The problem at this site was to cover a greasy patch of helices without wasting the charges around it. The target was the RNA polymerase sigma factor SigM from Stappiaceae, possibly a single domain of it; sigma factors guide RNA polymerase to promoters. The binder was a nanobody, a single antibody domain that grips mainly through three loops, CDR1, CDR2 and CDR3. Residues are numbered sequentially along each chain as shown.

Target sequence: MKPRSVRDLLPRSLPSIWRFALSLTGDVEMTNDLVQSTCLRAVEKADQFRSSGSFEGWCLQICRSIWLNELRNRASRQDKAFATLDVDQIPDLAPGIEHNLYAKEIISRVMTLPDAQRSVVELVFVQQFTYSEAAVILDIPIGTVMSRLHASRKALKEFAGVTKREMRKEQK

Starting design: EVQLVESGGGLVQAGGSLRLSCAASGSTFGVLVVGWYRQAPGKQRVVVASILIFGLILYSNSVKGRFTISRDNAKNTVYLQMNSLKPEDTAVYYCWLLNIYSIDYWGQGTQVTVSS

On the target, P11, L14, P15, W18 and L40 offered nonpolar surface, while R7, R12 and R19 brought positive charge and N32 and Q36 brought polar amides. A good binder therefore had to supply well-fitted nonpolar side chains and also answer the arginines. The starting design did some of both: its L32, V33 and L52 lay against the nonpolar patch, and its D104 formed a salt bridge with the target's R12. Nothing here was measured in a laboratory; the structures were computed, and each effect was judged from a prediction model's score for the interface.

## Trial 1: V33I

The starting design was the first running best. Its V33, in CDR1, packed against P11 and L14 of the target. The mutation V33I kept the side chain nonpolar and branched but made it one carbon larger.

This mutation is predicted to be strongly deleterious, and V33 was kept. The model did not settle on a reliable placement for I33, so no new contacts can be described. The extra carbon may have been too much for a snug spot beside P11 and L14.

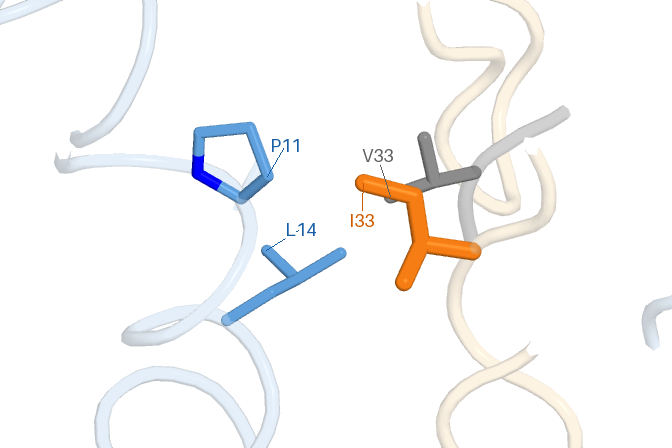
V33I beside the target's P11 and L14, with the old side chain in gray, the new one in orange and the target's residues in blue. Each close-up shows one of several predicted models, with close polar atoms joined by dashes; the text follows the consensus of the predictions, so the two can differ.

## Trial 2: F54Y + L56W + N99A + I100V

Two of these mutations fell in CDR2, where F54 packed on the target's N32 and Q36 and L56 on its L40. The other two fell in CDR3. There, N99 made only marginal contact with P15, while I100 packed on W18 and made a hydrogen bond to R19 through its own backbone.

Predicted binding was much reduced, and the running best stayed as it was. None of the four new residues had a trustworthy position in the model. The bulkier tryptophan at 56 may have fitted poorly near L40, but the trial cannot separate its effect from the others.

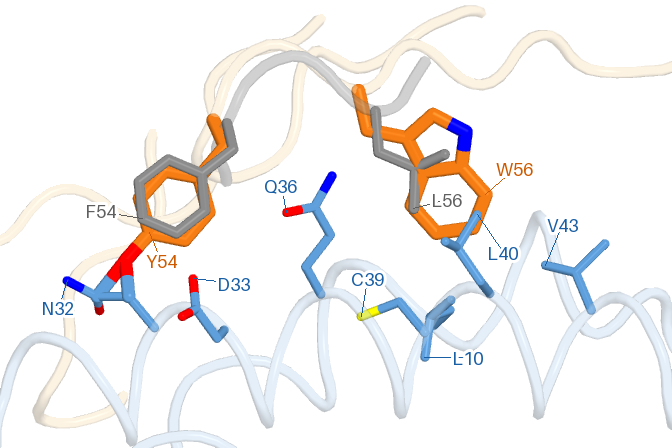
F54Y and L56W in CDR2, near the target's L10, N32, D33, Q36, C39, L40 and V43.

## Trial 3: Y101T

Y101, in CDR3, laid its aromatic ring against the target's I107. Y101T replaced that ring with a small, partly polar side chain.

The mutation is expected to reduce affinity by a large margin, so Y101 remained. How T101 would sit could not be modelled with confidence. Since this was the only mutation, the loss traces to position 101, and the likeliest reason is that threonine has too little nonpolar surface to replace the ring.

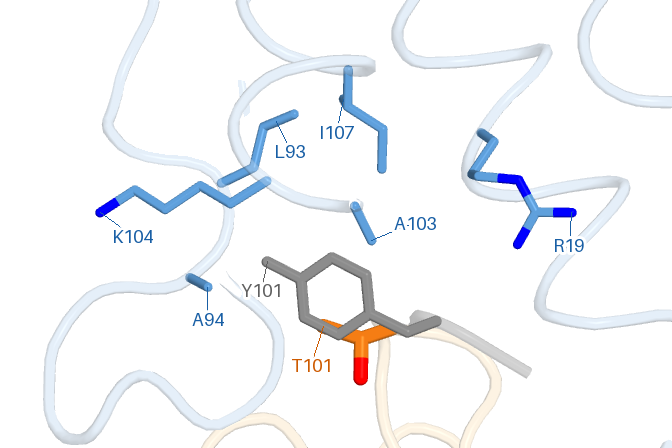
Y101T, laid onto the pose of the earlier design, near the target's R19, L93, A94, A103, K104 and I107.

## Trial 4: F29I + L98V + Y101W + I103L

F29, in CDR1, had no lasting contact with the target. In CDR3, L98 packed on the target's R12 and P15, Y101 packed on I107, and I103 came only marginally near N100. All four replacements were nonpolar or aromatic.

Predicted binding was weaker, though the drop was less severe than in the earlier trials, and none of the mutations was carried forward. The model offered no dependable arrangement for the new side chains. Shortening L98 to valine may have cost some cover over P15, but the combination leaves the cause open.

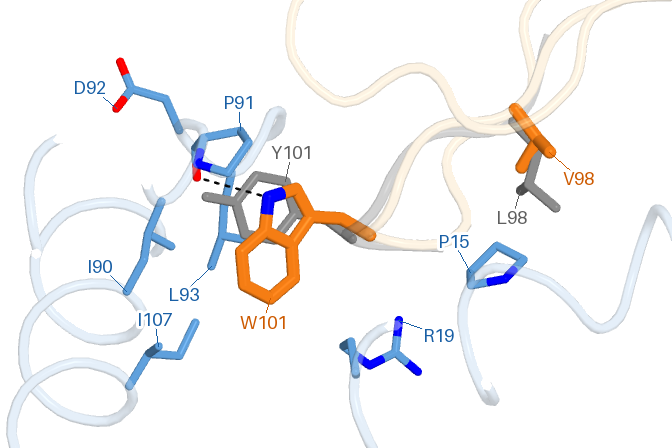
Y101W and L98V in CDR3, near the target's P15, R19, I90, P91, D92, L93 and I107.

## Trial 5: F29Y + L32I + L98Q + Y101K

In CDR1, F29 still lacked a steady contact, while L32 packed on the target's L14, P15 and W18. In CDR3, L98 lay against R12 and P15, and Y101 against I107. The mutations placed a polar amide at 98 and a positive charge at 101.

Together they are predicted to be deleterious, and the running best did not change. The new side chains could not be placed reliably. A plausible reason is that glutamine and lysine are poor substitutes for nonpolar cover, although no single mutation can be blamed.

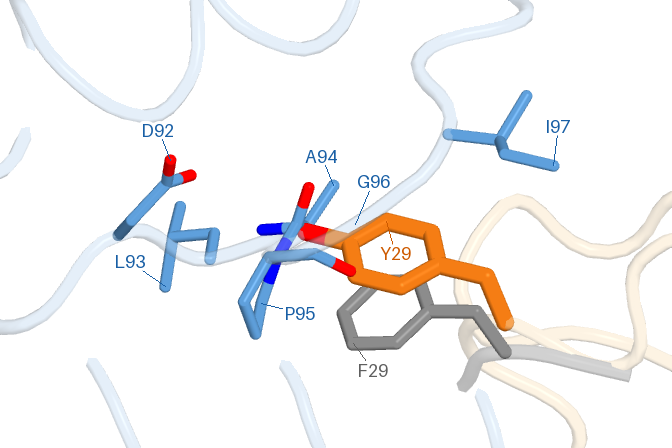
F29Y in CDR1, laid onto the pose of the earlier design, near the target's D92, L93, A94, P95, G96 and I97.

## Trial 6: S27Y + F29M + L98Y + I100M

S27 and F29, both in CDR1, had no steady contact with the target. In CDR3, L98 packed on R12 and P15, and I100 packed on W18 while its backbone bonded to R19. The mutations brought larger side chains to 27 and 98 and flexible methionines to 29 and 100.

Predicted binding fell sharply, and all four were dropped. No clear pose emerged for the new residues. Tyrosine may have been too bulky for the place leucine held between R12 and P15, but the trial does not isolate it.

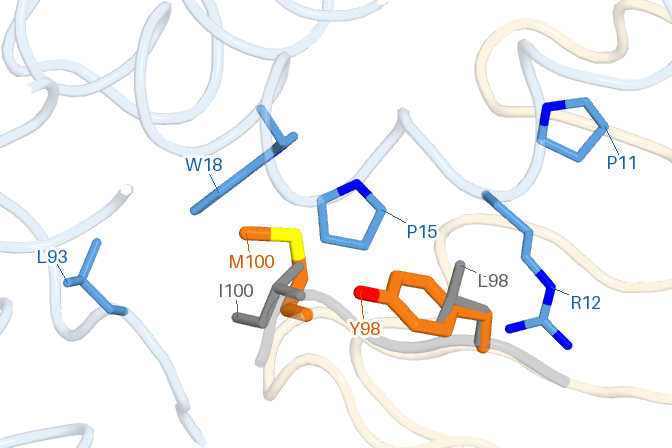
I100M and L98Y in CDR3, laid onto the pose of the earlier design, near the target's P11, R12, P15, W18 and L93.

## Trial 7: F29S

Here F29 was changed alone. This CDR1 residue had no steady contact with the target, and serine replaced its large aromatic ring with a small polar group.

Even so, affinity is expected to be reduced, and F29 was retained. The model gave S29 no confident position. The listed contacts do not explain the loss, since F29 touched nothing steadily before the change.

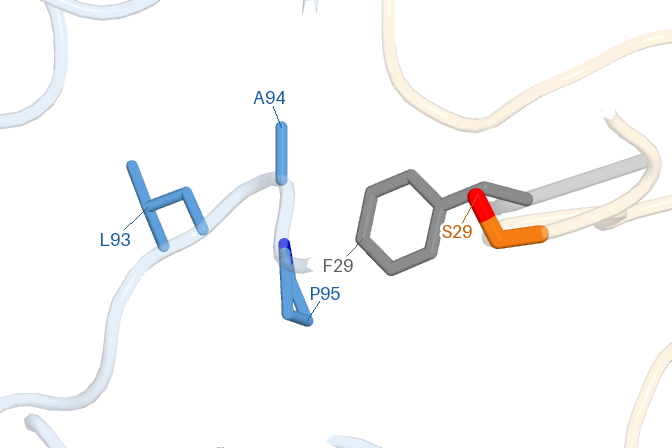
F29S in CDR1, laid onto the pose of the earlier design, near the target's L93, A94 and P95.

## Trial 8: L32F + F54S + I100F + D104T

This trial touched all three loops. L32 packed on the target's L14, P15 and W18; F54 on N32 and Q36; and I100 on W18, with its backbone bonded to R19. D104 formed the salt bridge with R12.

The set is predicted to be highly deleterious, and the running best was left intact. Where the new side chains would lie remained unclear. Threonine carries no charge and could not have kept the salt bridge to R12, which may have contributed alongside the other three changes.

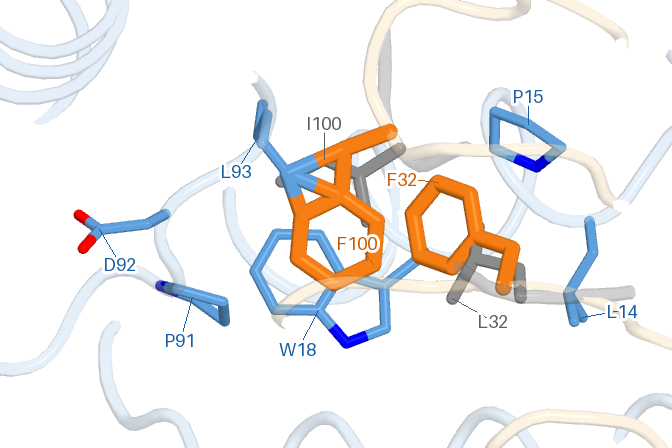
I100F and L32F near the target's L14, P15, W18, P91, D92 and L93.

## Trial 9: V31A

V31, in CDR1, had no steady contact with the target. V31A trimmed it to a smaller nonpolar side chain.

Predicted binding was improved, and V31A was carried forward into a new running best. The modelled pose shifted, and A31 now packed on the target's L93. The smaller side chain may have let CDR1 sit closer to that leucine.

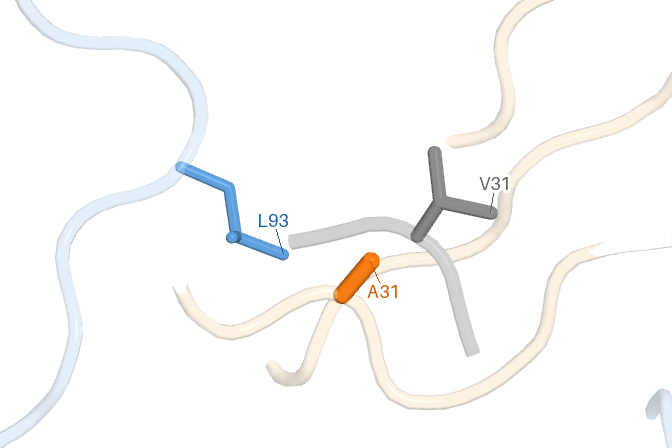
V31A in CDR1, beside the target's L93.

## Trial 10: S102G

On the V31A background, S102 in CDR3 made a hydrogen bond to the target's R19. S102G removed the side chain altogether.

The mutation is predicted to be neutral, so it was not adopted and S102 stayed. G102 only grazed P15 and R19, while E1, at the start of the binder, gained a contact with I97. That new contact may have offset the lost hydrogen bond.

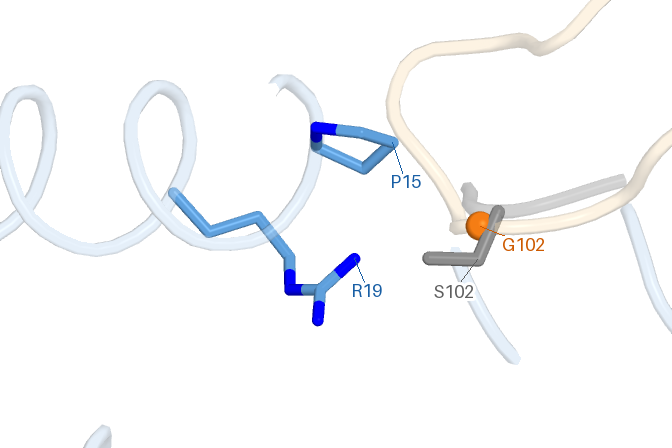
S102G in CDR3, near the target's P15 and R19.

## Trial 11: V33I + F54S + L98I + I100D

V33 still packed on P11 and L14, and L98 on R12 and P15. F54 now packed on the target's V35 and Q36, while I100 lay on W18 with its backbone bonded to R19. The mutations included a small polar residue at 54 and a negative charge at 100.

Predicted binding was far weaker, and the V31A design remained the running best. No reliable contacts could be assigned to the new residues. V33I alone had already caused a large predicted loss on the starting design and may have done so again, but the other three changes cannot be cleared.

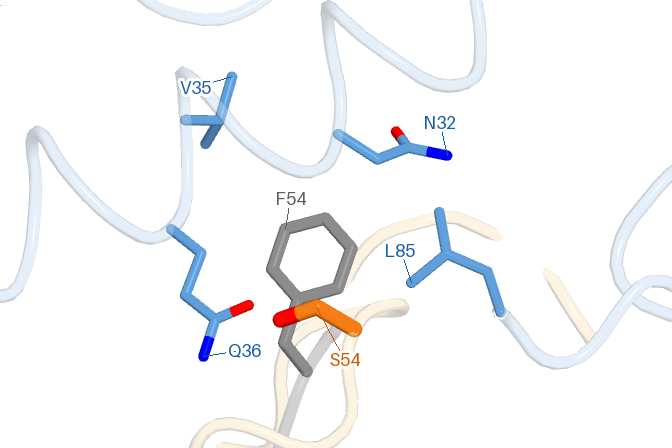
F54S in CDR2, near the target's N32, V35, Q36 and L85.

## Trial 12: F54H

F54, in CDR2, packed on the target's V35 and Q36. F54H kept an aromatic ring but made it smaller and more polar.

The mutation is expected to enhance affinity, and H54 joined A31 in the running best. The pose shifted again: H54 packed on N32 and Q36, and the neighboring I53 gained contacts with N32 and V35, while L58 lost its contact with R7. A more polar ring may suit the two amide side chains, with I53 covering the nonpolar V35.

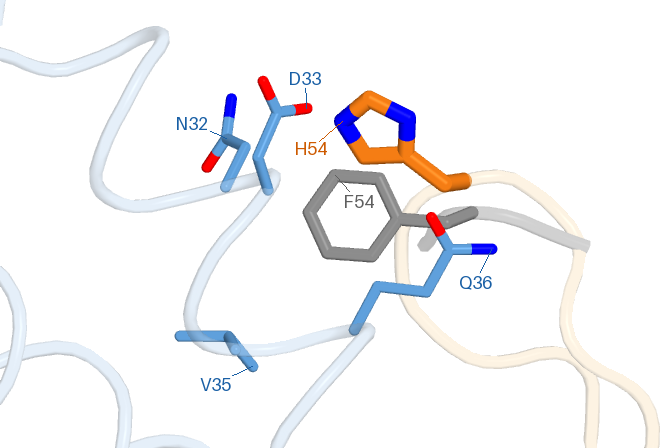
F54H in CDR2, near the target's N32, D33, V35 and Q36.

## Trial 13: S102G

The mutation from trial 10 was tried again, now with H54 present. S102 packed on the target's P15 and made a hydrogen bond to R19.

This time S102G is predicted to be deleterious, and S102 was kept. G102 came only slightly near P15, and the bond to R19 was gone. Unlike in trial 10, no new contact appeared elsewhere to compensate, which may be why the same mutation fared differently.

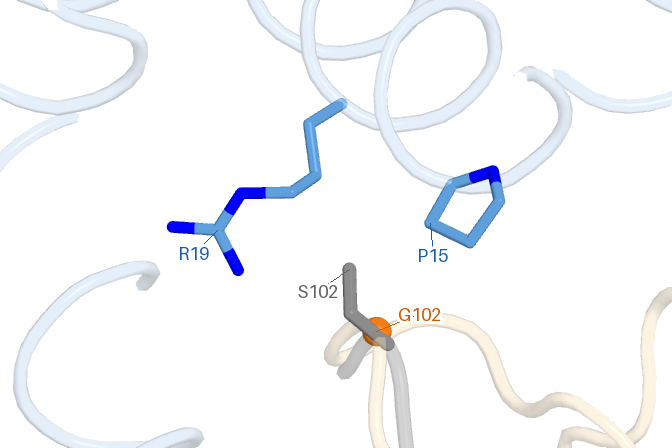
S102G in CDR3, on the background carrying H54, near the target's P15 and R19.

## Trial 14: D104E

D104, in CDR3, held its salt bridge with the target's R12. D104E kept the negative charge on a side chain one carbon longer.

Predicted binding was essentially unchanged, and D104 stayed in the running best. E104 formed the same salt bridge with R12. The retained charge probably accounts for the similar result.

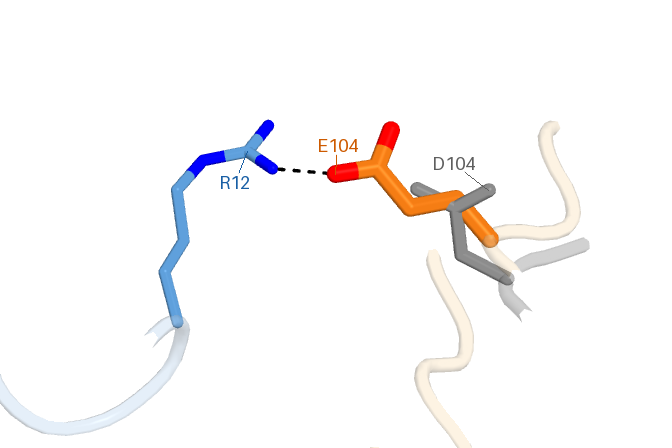
D104E in CDR3, beside the target's R12.

## Trial 15: I53F + H54F + Y101F + S102G

In CDR2, I53 packed on the target's N32, V35 and Q36, and H54 on N32 and Q36. In CDR3, Y101 packed on L93, A103, K104 and I107, while S102 touched P15 and bonded to R19. The mutations put phenylalanine at three positions, returning 54 to its original residue, and glycine at 102.

Predicted binding was stronger, and all four mutations were carried forward. In the shifted pose, F53 reached L14, W18, N32, V35 and P91; F54 packed on Q36 and C39; and F101 packed on A103, I106 and I107. The unchanged T28 also gained hydrogen bonds to D92 and to the backbone of L93. The bonds to R19 from S102 and from the backbone of I100 were lost, as was the close approach of K64 to R7, two like charges. Broader aromatic cover probably outweighed the lost polar contacts, but the trial does not show which mutation mattered most.

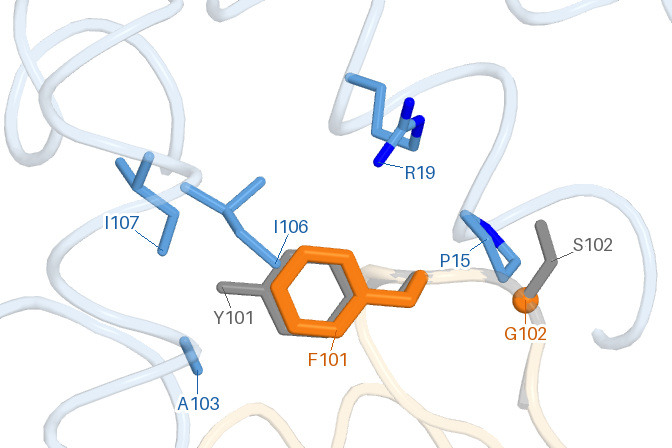
Y101F and S102G in CDR3, with the old binder laid onto the new pose, near the target's P15, R19, A103, I106 and I107.

## Trial 16: L52S + F53A + W96F + G102A

In CDR2, L52 packed on the target's L14 and C39, and F53 on L14, W18, N32, V35 and P91. In CDR3, W96 packed on P11 and R12, while G102 barely reached P15. Three of the mutations shortened or shrank a side chain; G102A added a methyl group.

The combination is predicted to be strongly deleterious, and the running best was unchanged. The model could not place the new residues with confidence. Losing nonpolar surface at both 52 and 53 is a likely reason, though the four effects cannot be separated.

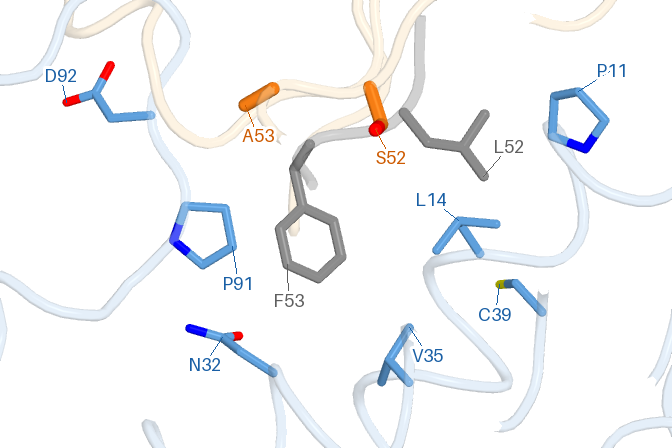
F53A and L52S in CDR2, laid onto the pose of the earlier design, near the target's P11, L14, N32, V35, C39, P91 and D92.

## The overall best and what this target wants

The overall best was the design from trial 15. It differs from the start by V31A, I53F, Y101F and S102G, and its predicted binding is far stronger than that of the starting design.

Final design: EVQLVESGGGLVQAGGSLRLSCAASGSTFGALVVGWYRQAPGKQRVVVASILFFGLILYSNSVKGRFTISRDNAKNTVYLQMNSLKPEDTAVYYCWLLNIFGIDYWGQGTQVTVSS

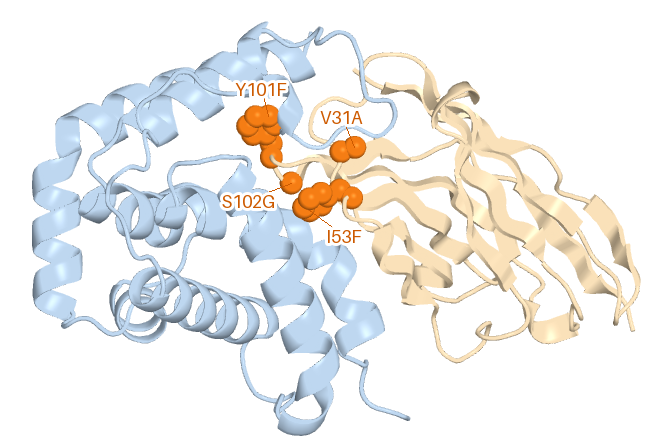
The whole final complex, with the target in pale blue, the binder in pale orange and the side chains that differ from the start as orange spheres.

The predictions favor a binder that covers the target's nonpolar helices with closely fitted side chains and keeps a negative charge for R12. In CDR1, position 33 favors valine over the larger isoleucine, and position 31 favors small alanine over valine. F29 is worth keeping: serine there was predicted to be harmful, and in the final model the ring packs on I90, A103, K104 and I107. L32 meets L14, P15, W18 and P91, though its replacements were tried only in groups.

In CDR2, L52 and F53 supply nonpolar cover around L14. Position 54 appears to want an aromatic ring, but which one depends on its surroundings: histidine was favored beside I53, and phenylalanine was part of the favored group with F53. In CDR3, position 101 also calls for a ring, since threonine alone was strongly disfavored. L98 and W96 cover P15, P11 and R12, but their own contributions remain untested. Position 104 needs a negative charge, and aspartate and glutamate served about equally well. Glycine at 102 was neutral, harmful or part of a gain depending on the background, so it is no general rule.

The predictions advise against extra bulk at 33 and the loss of the ring at 101. They also give reason for caution, though only from grouped mutations, about polar or charged residues at 98 and 100 and small ones at 52 and 53.